# Designing a minibinder against a nucleotide pyrophosphohydrolase

The target is a nucleotide pyrophosphohydrolase from Bacillaceae.

Target sequence: MNFSEYQEISKRTMPEIKGDLDLKLARFNYALGLNTESGEAGDMIKKHLAHGHDINIGELVKEAGDVLHYLSGICSLYGISFGDVAEANIIKLQNRYPNGFSEDASRNRKEYSDSHD

Starting binder: ESVDVDLGPLTASVSQSGTIVTVEFDEADATVTYDLEEDPDGAIREIEHDGTTYYVGLRLDRPEDEHDIVNLGLLREDTNDATIVEVRVRRQ

The two are predicted to dock like this:
Amino acid sequence: MNFSEYQEISKRTMPEIKGDLDLKLARFNYALGLNTESGEAGDMIKKHLAHGHDINIGELVKEAGDVLHYLSGICSLYGISFGDVAEANIIKLQNRYPNGFSEDASRNRKEYSDSHD
Amino acid sequence: ESVDVDLGPLTASVSQSGTIVTVEFDEADATVTYDLEEDPDGAIREIEHDGTTYYVGLRLDRPEDEHDIVNLGLLREDTNDATIVEVRVRRQ
């Protein structure tokens, strides 16, 4: 499944928009939803790190899915392709990190570039 | 016990008794309530101040010890102005 396919399926659970006010209220409600679910996901990780709670991977996947739903829904409410959002972010990251997105991937380039040992 | 929250055009006083969260807007002489068990996915309430309609949203983010963390939003109908803040309110 790609992001655009996810967006179309996820959009089916959104309330019907019958006019400009409904659209404005849906955008507001989805902003609240995005903030709420992002906070829930962050709290789950914080509790694992701060209190030594075992993290339940299944619950983390569900919570990440809720964040994804609201983010994709916001895109739909603004007529934005979720796939285009993902691509735009990848282009931004590649420009910022031309040698890779991880310190481990960049380690071999630094070693190759600087290595005389 | 209540928590004062600046939402821009209006200030809210937020308190909780049991599962009921009460949001008071002194400037608008208005009060809205949310039952965190009955509508956990965020009900939108309507208030009016000086001929302007505002929409109020509240969602339970997470419980935290003796408190609940909620997201409180205020949307002004005739503009694109919206404020969303996290509020830590004591369960009483």

All structures and all judgments of binding here are computed rather than measured.

## 1. G73V

The predicted verdict on G73V is strongly detrimental. Binder G73 lies on a strand, just grazing target F28 and L32, and with valine the complex cannot be modelled reliably. A branched side chain may not fit so near the target helix.

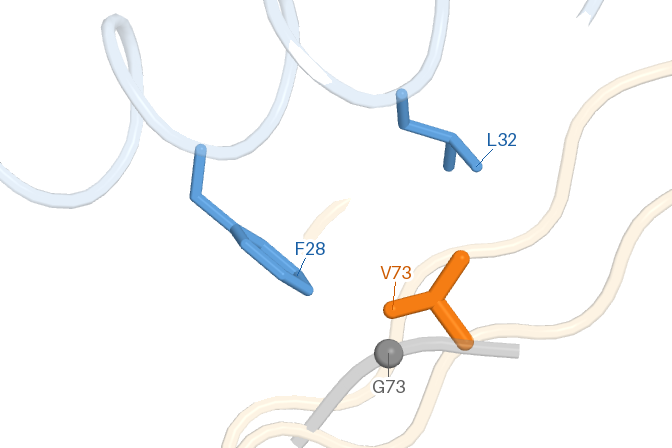
G73V beside target F28 and L32, with the old side chain in gray, the new in orange and target residues in blue. Throughout, dashed lines are the polar contacts of just the one model drawn; a bond that most other predictions lack is treated as absent in the text.

## 2. G57I + R59S

Predicted binding by G57I + R59S falls far behind the starting design. Binder G57 also skims target F28 and L32, while binder R59 hydrogen-bonds to target N29 and Y70 and rests against L32, G33 and T36. No dependable complex emerges; crowding at 57 or the shorter side chain at 59 could be responsible.

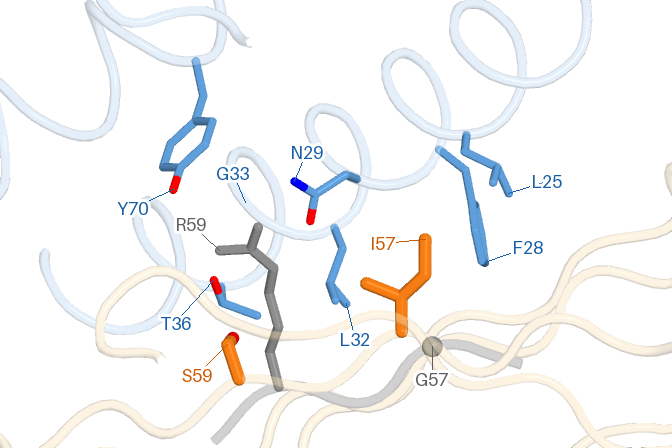
G57I + R59S with target F28, N29, L32, T36 and Y70.

## 3. D61H

D61H versus the starting design: about equivalent in predicted binding. Binder D61 contacts target T36 and G39 and hydrogen-bonds to the backbone of E40, close to that residue's negative charge. Histidine removes the like-charge pairing and adds hydrogen bonds to target D43 and the G39 backbone. These bring no net gain, and D61 stays.

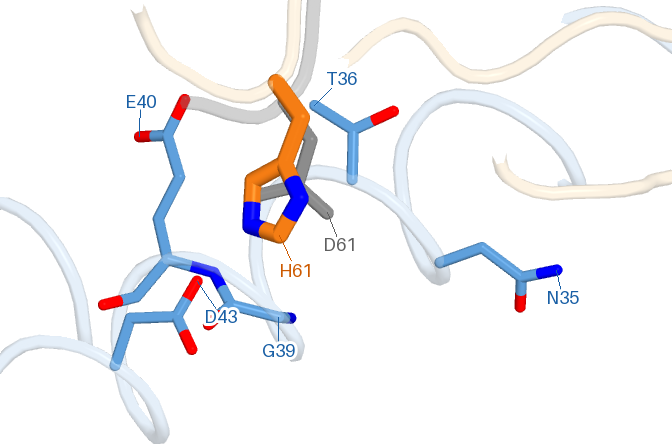
D61H with target T36, G39, E40 and D43.

## 4. L60K + E77D

There is reason to expect that L60K + E77D strengthens binding. Binder position 60 only brushes target T36, before and after. In a binder loop, D77 keeps the backbone hydrogen bond to target K24 and adds a salt bridge, while binder N80 replaces T79 as another partner of K24. The charge pairing may help, but neither substitution is tested alone. Both are carried forward.

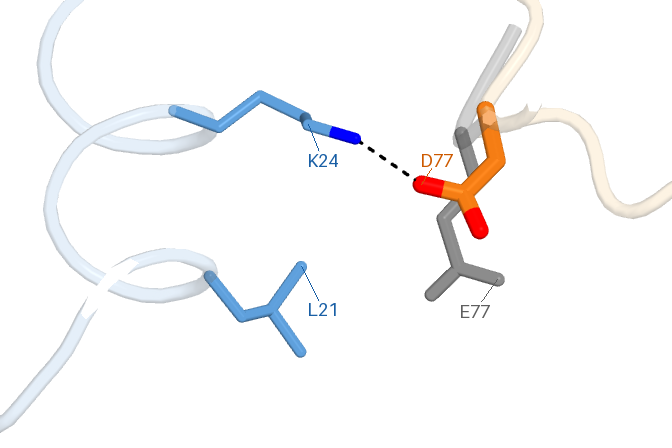
E77D with target L21 and K24.

## 5. Y55V + L58V

With Y55V + L58V, the binder is predicted to grip the target far less well. Binder Y55 lies against target L21 and L25; the shorter valine contacts L25 and F28 but misses L21. Binder position 58 remains marginal to target L32. Losing the ring's broad hydrophobic surface is a plausible cause.

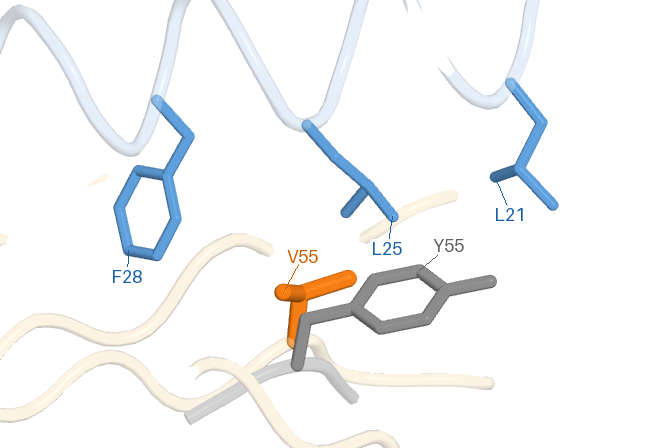
Y55V with target L21, L25 and F28.

## 6. G57V

The G57V variant is a weaker predicted binder than the best design so far. Valine fits against target F28 and L32, which glycine hardly reached, but binder I44 loses F28, R59 loses T36 and I84 loses N35. Despite new contacts elsewhere, filling this space seems to disturb how the sheet sits on the target.

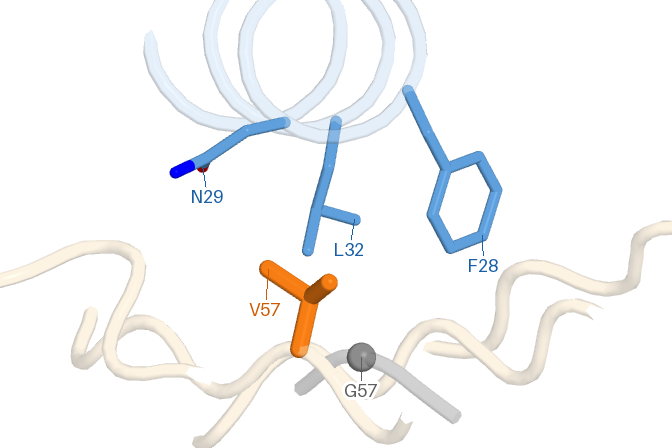
G57V with target F28, N29 and L32.

## 7. R59L + K60R

The computed verdict on R59L + K60R is detrimental. Binder L59 still touches target L32 and T36, but gives up G33 and the hydrogen bonds to N29 and Y70. Binder R60 stays peripheral, near target T36 and E40. The shorter reach at 59 may account for the decline.

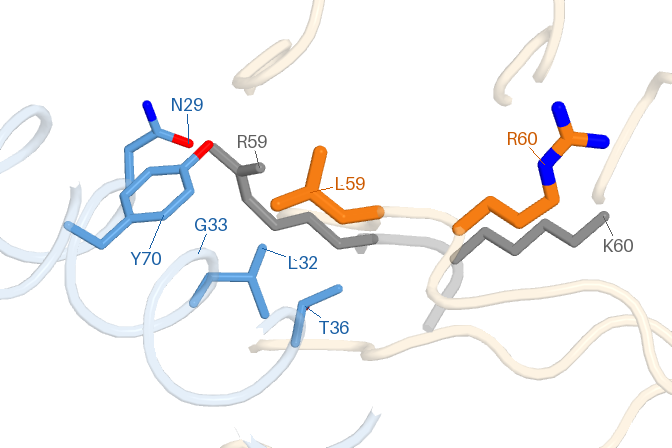
R59L + K60R with target N29, L32, G33, T36 and Y70.

## 8. Y55L + I84V

Modelled binding by Y55L + I84V trails the best design so far by a wide margin. Binder Y55 covers target L21 and L25, and binder I84 covers A31, L32 and N35. With both trimmed, the binder has no trustworthy placement, so their separate effects are unknown.

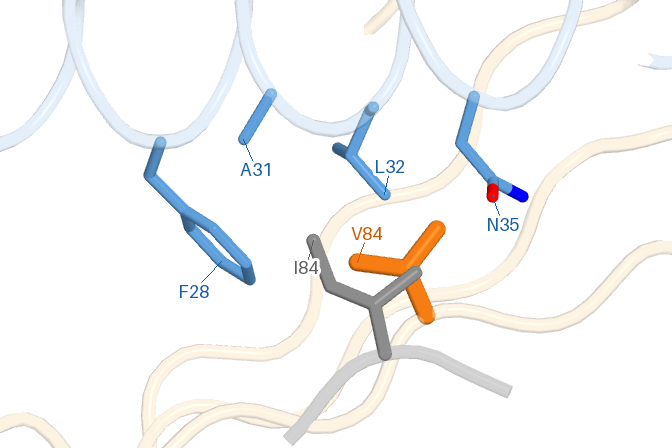
I84V with target F28, A31, L32 and N35.

## 9. L75E

L75E versus the best design so far: weaker in prediction. Binder L75 rests on target K24 and F28. Glutamate keeps both contacts and forms a salt bridge with K24, but binder D77 loses its own bridge and backbone hydrogen bond to that lysine. The bridge apparently just changes hands, while a charge now sits beside a hydrophobic ring.

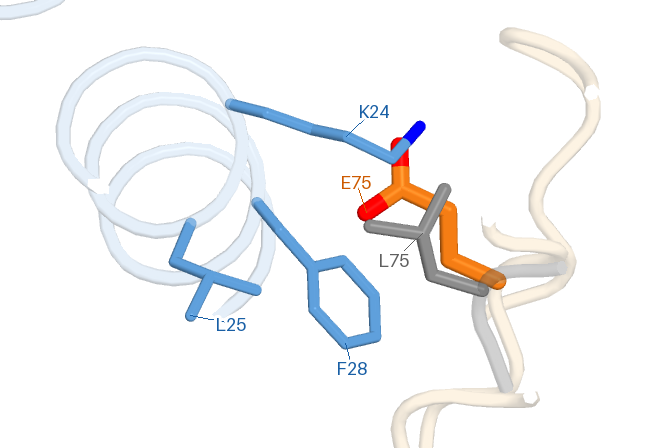
L75E with target K24, L25 and F28.

## 10. L72M + N80L

We expect L72M + N80L to make binding much weaker. Binder position 72 scarcely meets target L32 either way. Leucine at binder loop position 80 cannot make asparagine's hydrogen bond to target K24, and binder R59 loses packing against T36 and Y70. These changes do not clearly explain so large a drop.

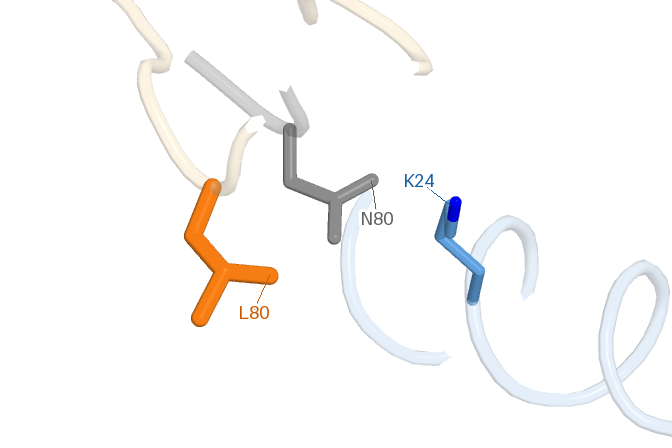
N80L with target K24.

## 11. Y55Q + L72E

With Y55Q + L72E, the predicted grip is far worse, and no reliable complex forms. Glutamine replaces the binder's ring against target L21 and L25 with a polar group. Binder L72 has little contact with target L32, so a charge there might instead disturb the binder's own packing.

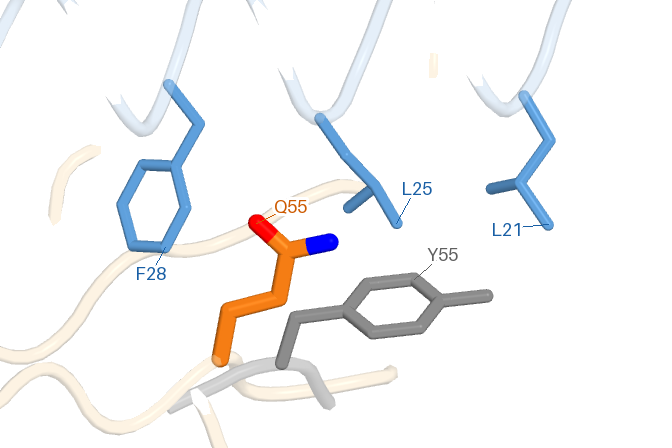
Y55Q laid onto the earlier design's pose, with target L21, L25 and F28.

## 12. Y55H + L75E

The Y55H + L75E variant is predicted to bind far more weakly than the best design so far. Binder H55 contacts target L25 and F28 but loses L21, and binder E75 again pairs with target K24. L75E alone costs less (step 9), which suggests that the smaller, more polar ring at 55 adds its own penalty.

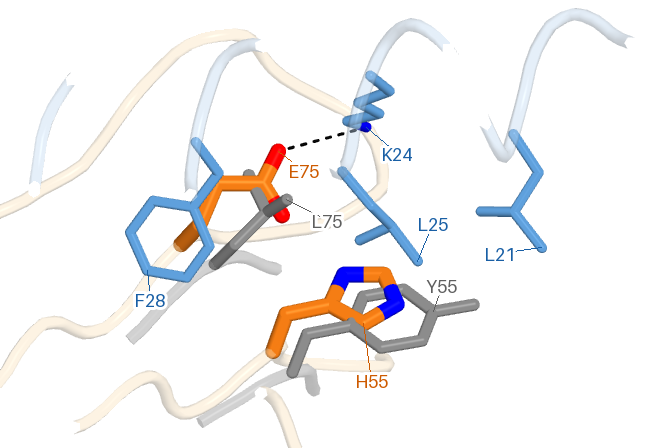
Y55H + L75E with target L21, K24, L25 and F28.

## 13. G57W + R62N

G57W + R62N is computed to be highly detrimental. Tryptophan puts great bulk at binder position 57, near target F28 and L32, while asparagine lacks the charge behind binder R62's salt bridge to target D43. The complex is too uncertain to read, though crowding would agree with step 6.

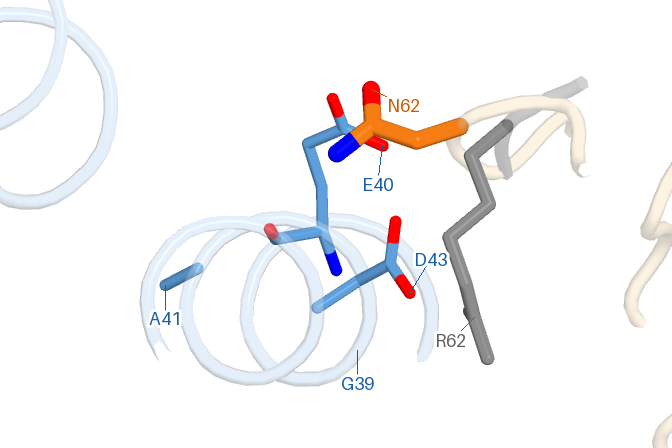
R62N laid onto the earlier design's pose, with target G39, E40 and D43.

## 14. I84G

Predicted binding by I84G trails the best design so far. Binder I84 reaches from its strand to target A31, L32 and N35, whereas glycine makes no lasting contact. Removing this hydrophobic cover probably causes the loss, and glycine may also loosen the strand.

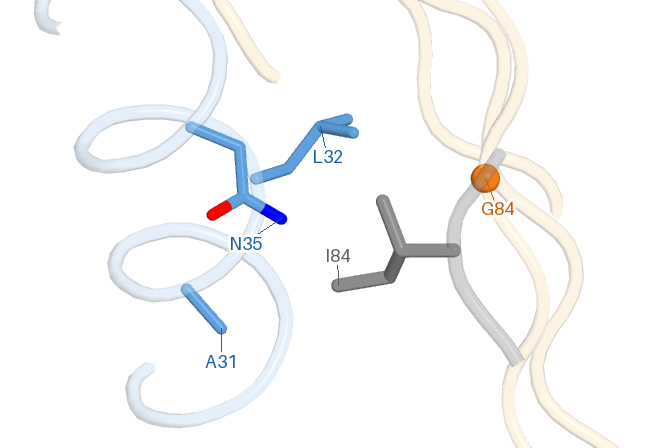
I84G with target A31, L32 and N35.

## 15. G57S + R59T

G57S + R59T versus the best design so far: weaker by computation. Binder S57 touches target F28 and hydrogen-bonds to N29. Binder T59 keeps target L32 and hydrogen-bonds to T36, but no longer reaches N29, G33 or Y70. The new hydrogen bonds seem insufficient to offset a filled position 57 and a shortened 59.

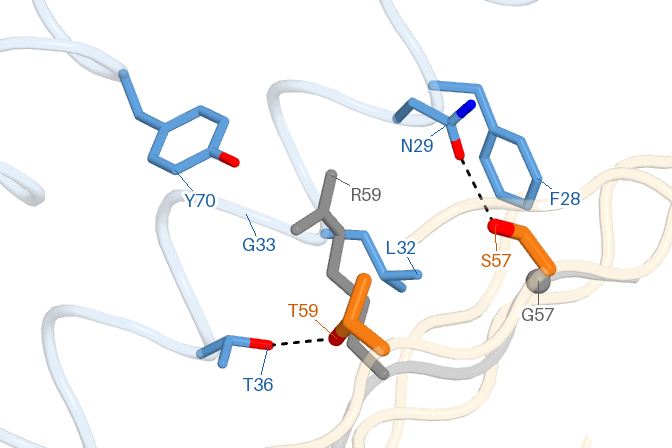
G57S + R59T with target F28, N29, L32, T36 and Y70.

## 16. D61S

There is reason to expect stronger binding from D61S, and it is carried forward. Binder S61 only lightly touches target T36 and E40, and the negative charge beside E40 is gone. Histidine also removed that charge without a gain (step 3), so being small as well as neutral may be what matters.

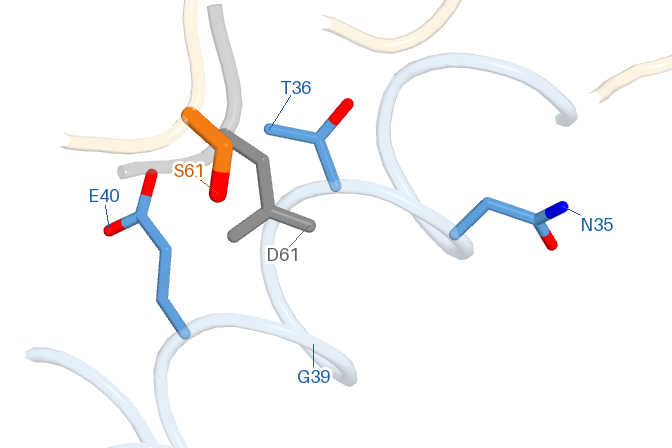
D61S with target T36, G39 and E40.

## 17. R59M + D77E

With R59M + D77E, the predicted grip is about the same, and neither substitution is kept. Binder M59 loses the hydrogen bonds to target N29 and Y70 but, unlike leucine or threonine, preserves packing against L32, G33 and T36 together. Binder E77 loses its bonds to target K24. A long, flexible side chain may supply much of arginine's value, although the two substitutions could offset each other.

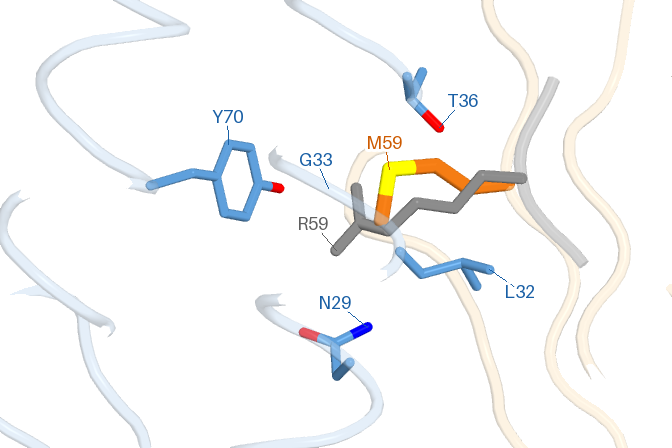
R59M with target N29, L32, G33, T36 and Y70.

## 18. P63A + D77E

The P63A + D77E variant is a stronger predicted binder than the best design so far, and both substitutions are kept. Binder P63 hardly touches target K47, while A63 makes a backbone hydrogen bond to it, perhaps because removing proline frees the strand. Binder E77 retains the backbone hydrogen bond to target K24 without the salt bridge, and binder S61 gains a hydrogen bond to the T36 backbone. The credit cannot be assigned to either substitution alone.

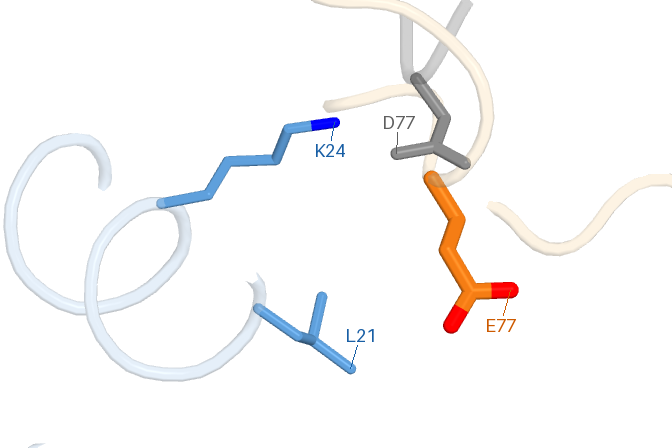
D77E with target L21 and K24.

## The best design

Step 18 gives the best design overall, predicted to bind far better than the start. It carries L60K + D61S + P63A, with position 77 back to glutamate.

Final binder: ESVDVDLGPLTASVSQSGTIVTVEFDEADATVTYDLEEDPDGAIREIEHDGTTYYVGLRKSRAEDEHDIVNLGLLREDTNDATIVEVRVRRQ

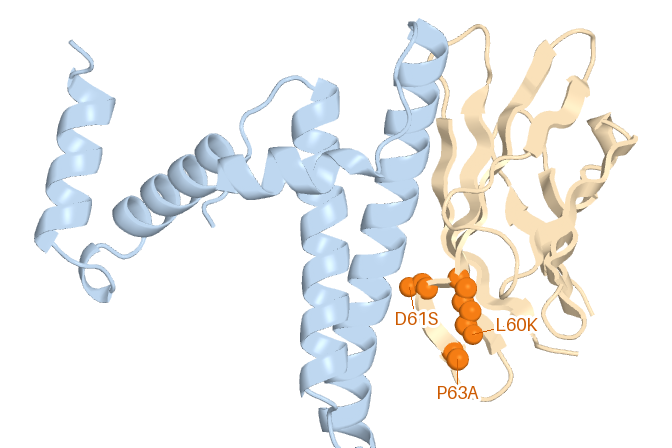
The final complex, with the target in pale blue, the binder in pale orange and side chains that differ from the start as orange spheres.

## What this target wants

The predictions favor a binder sheet with hydrophobic cover over the target's helices: Y55 against target L21 and L25, L75 against K24 and F28, and I84 against A31 and L32. Binder I44 also meets target F28. Glycines at binder 57 and 73 appear to leave room for target F28 and L32. Binder position 59 seems to need a long side chain across target L32, G33 and T36, with arginine also reaching N29 and Y70.

At the edges, the models favor small, neutral S61 beside target E40, with backbone hydrogen bonds from binder A63 to target K47 and from the loop at binder 77 and 79 to target K24. A salt bridge to K24 appears optional.

The predictions argue against side chains at binder 57 or 73, shrinking 55, 59 or 84, and acidic residues at 61 or 75, though the evidence at 55 and 59 comes only from paired substitutions.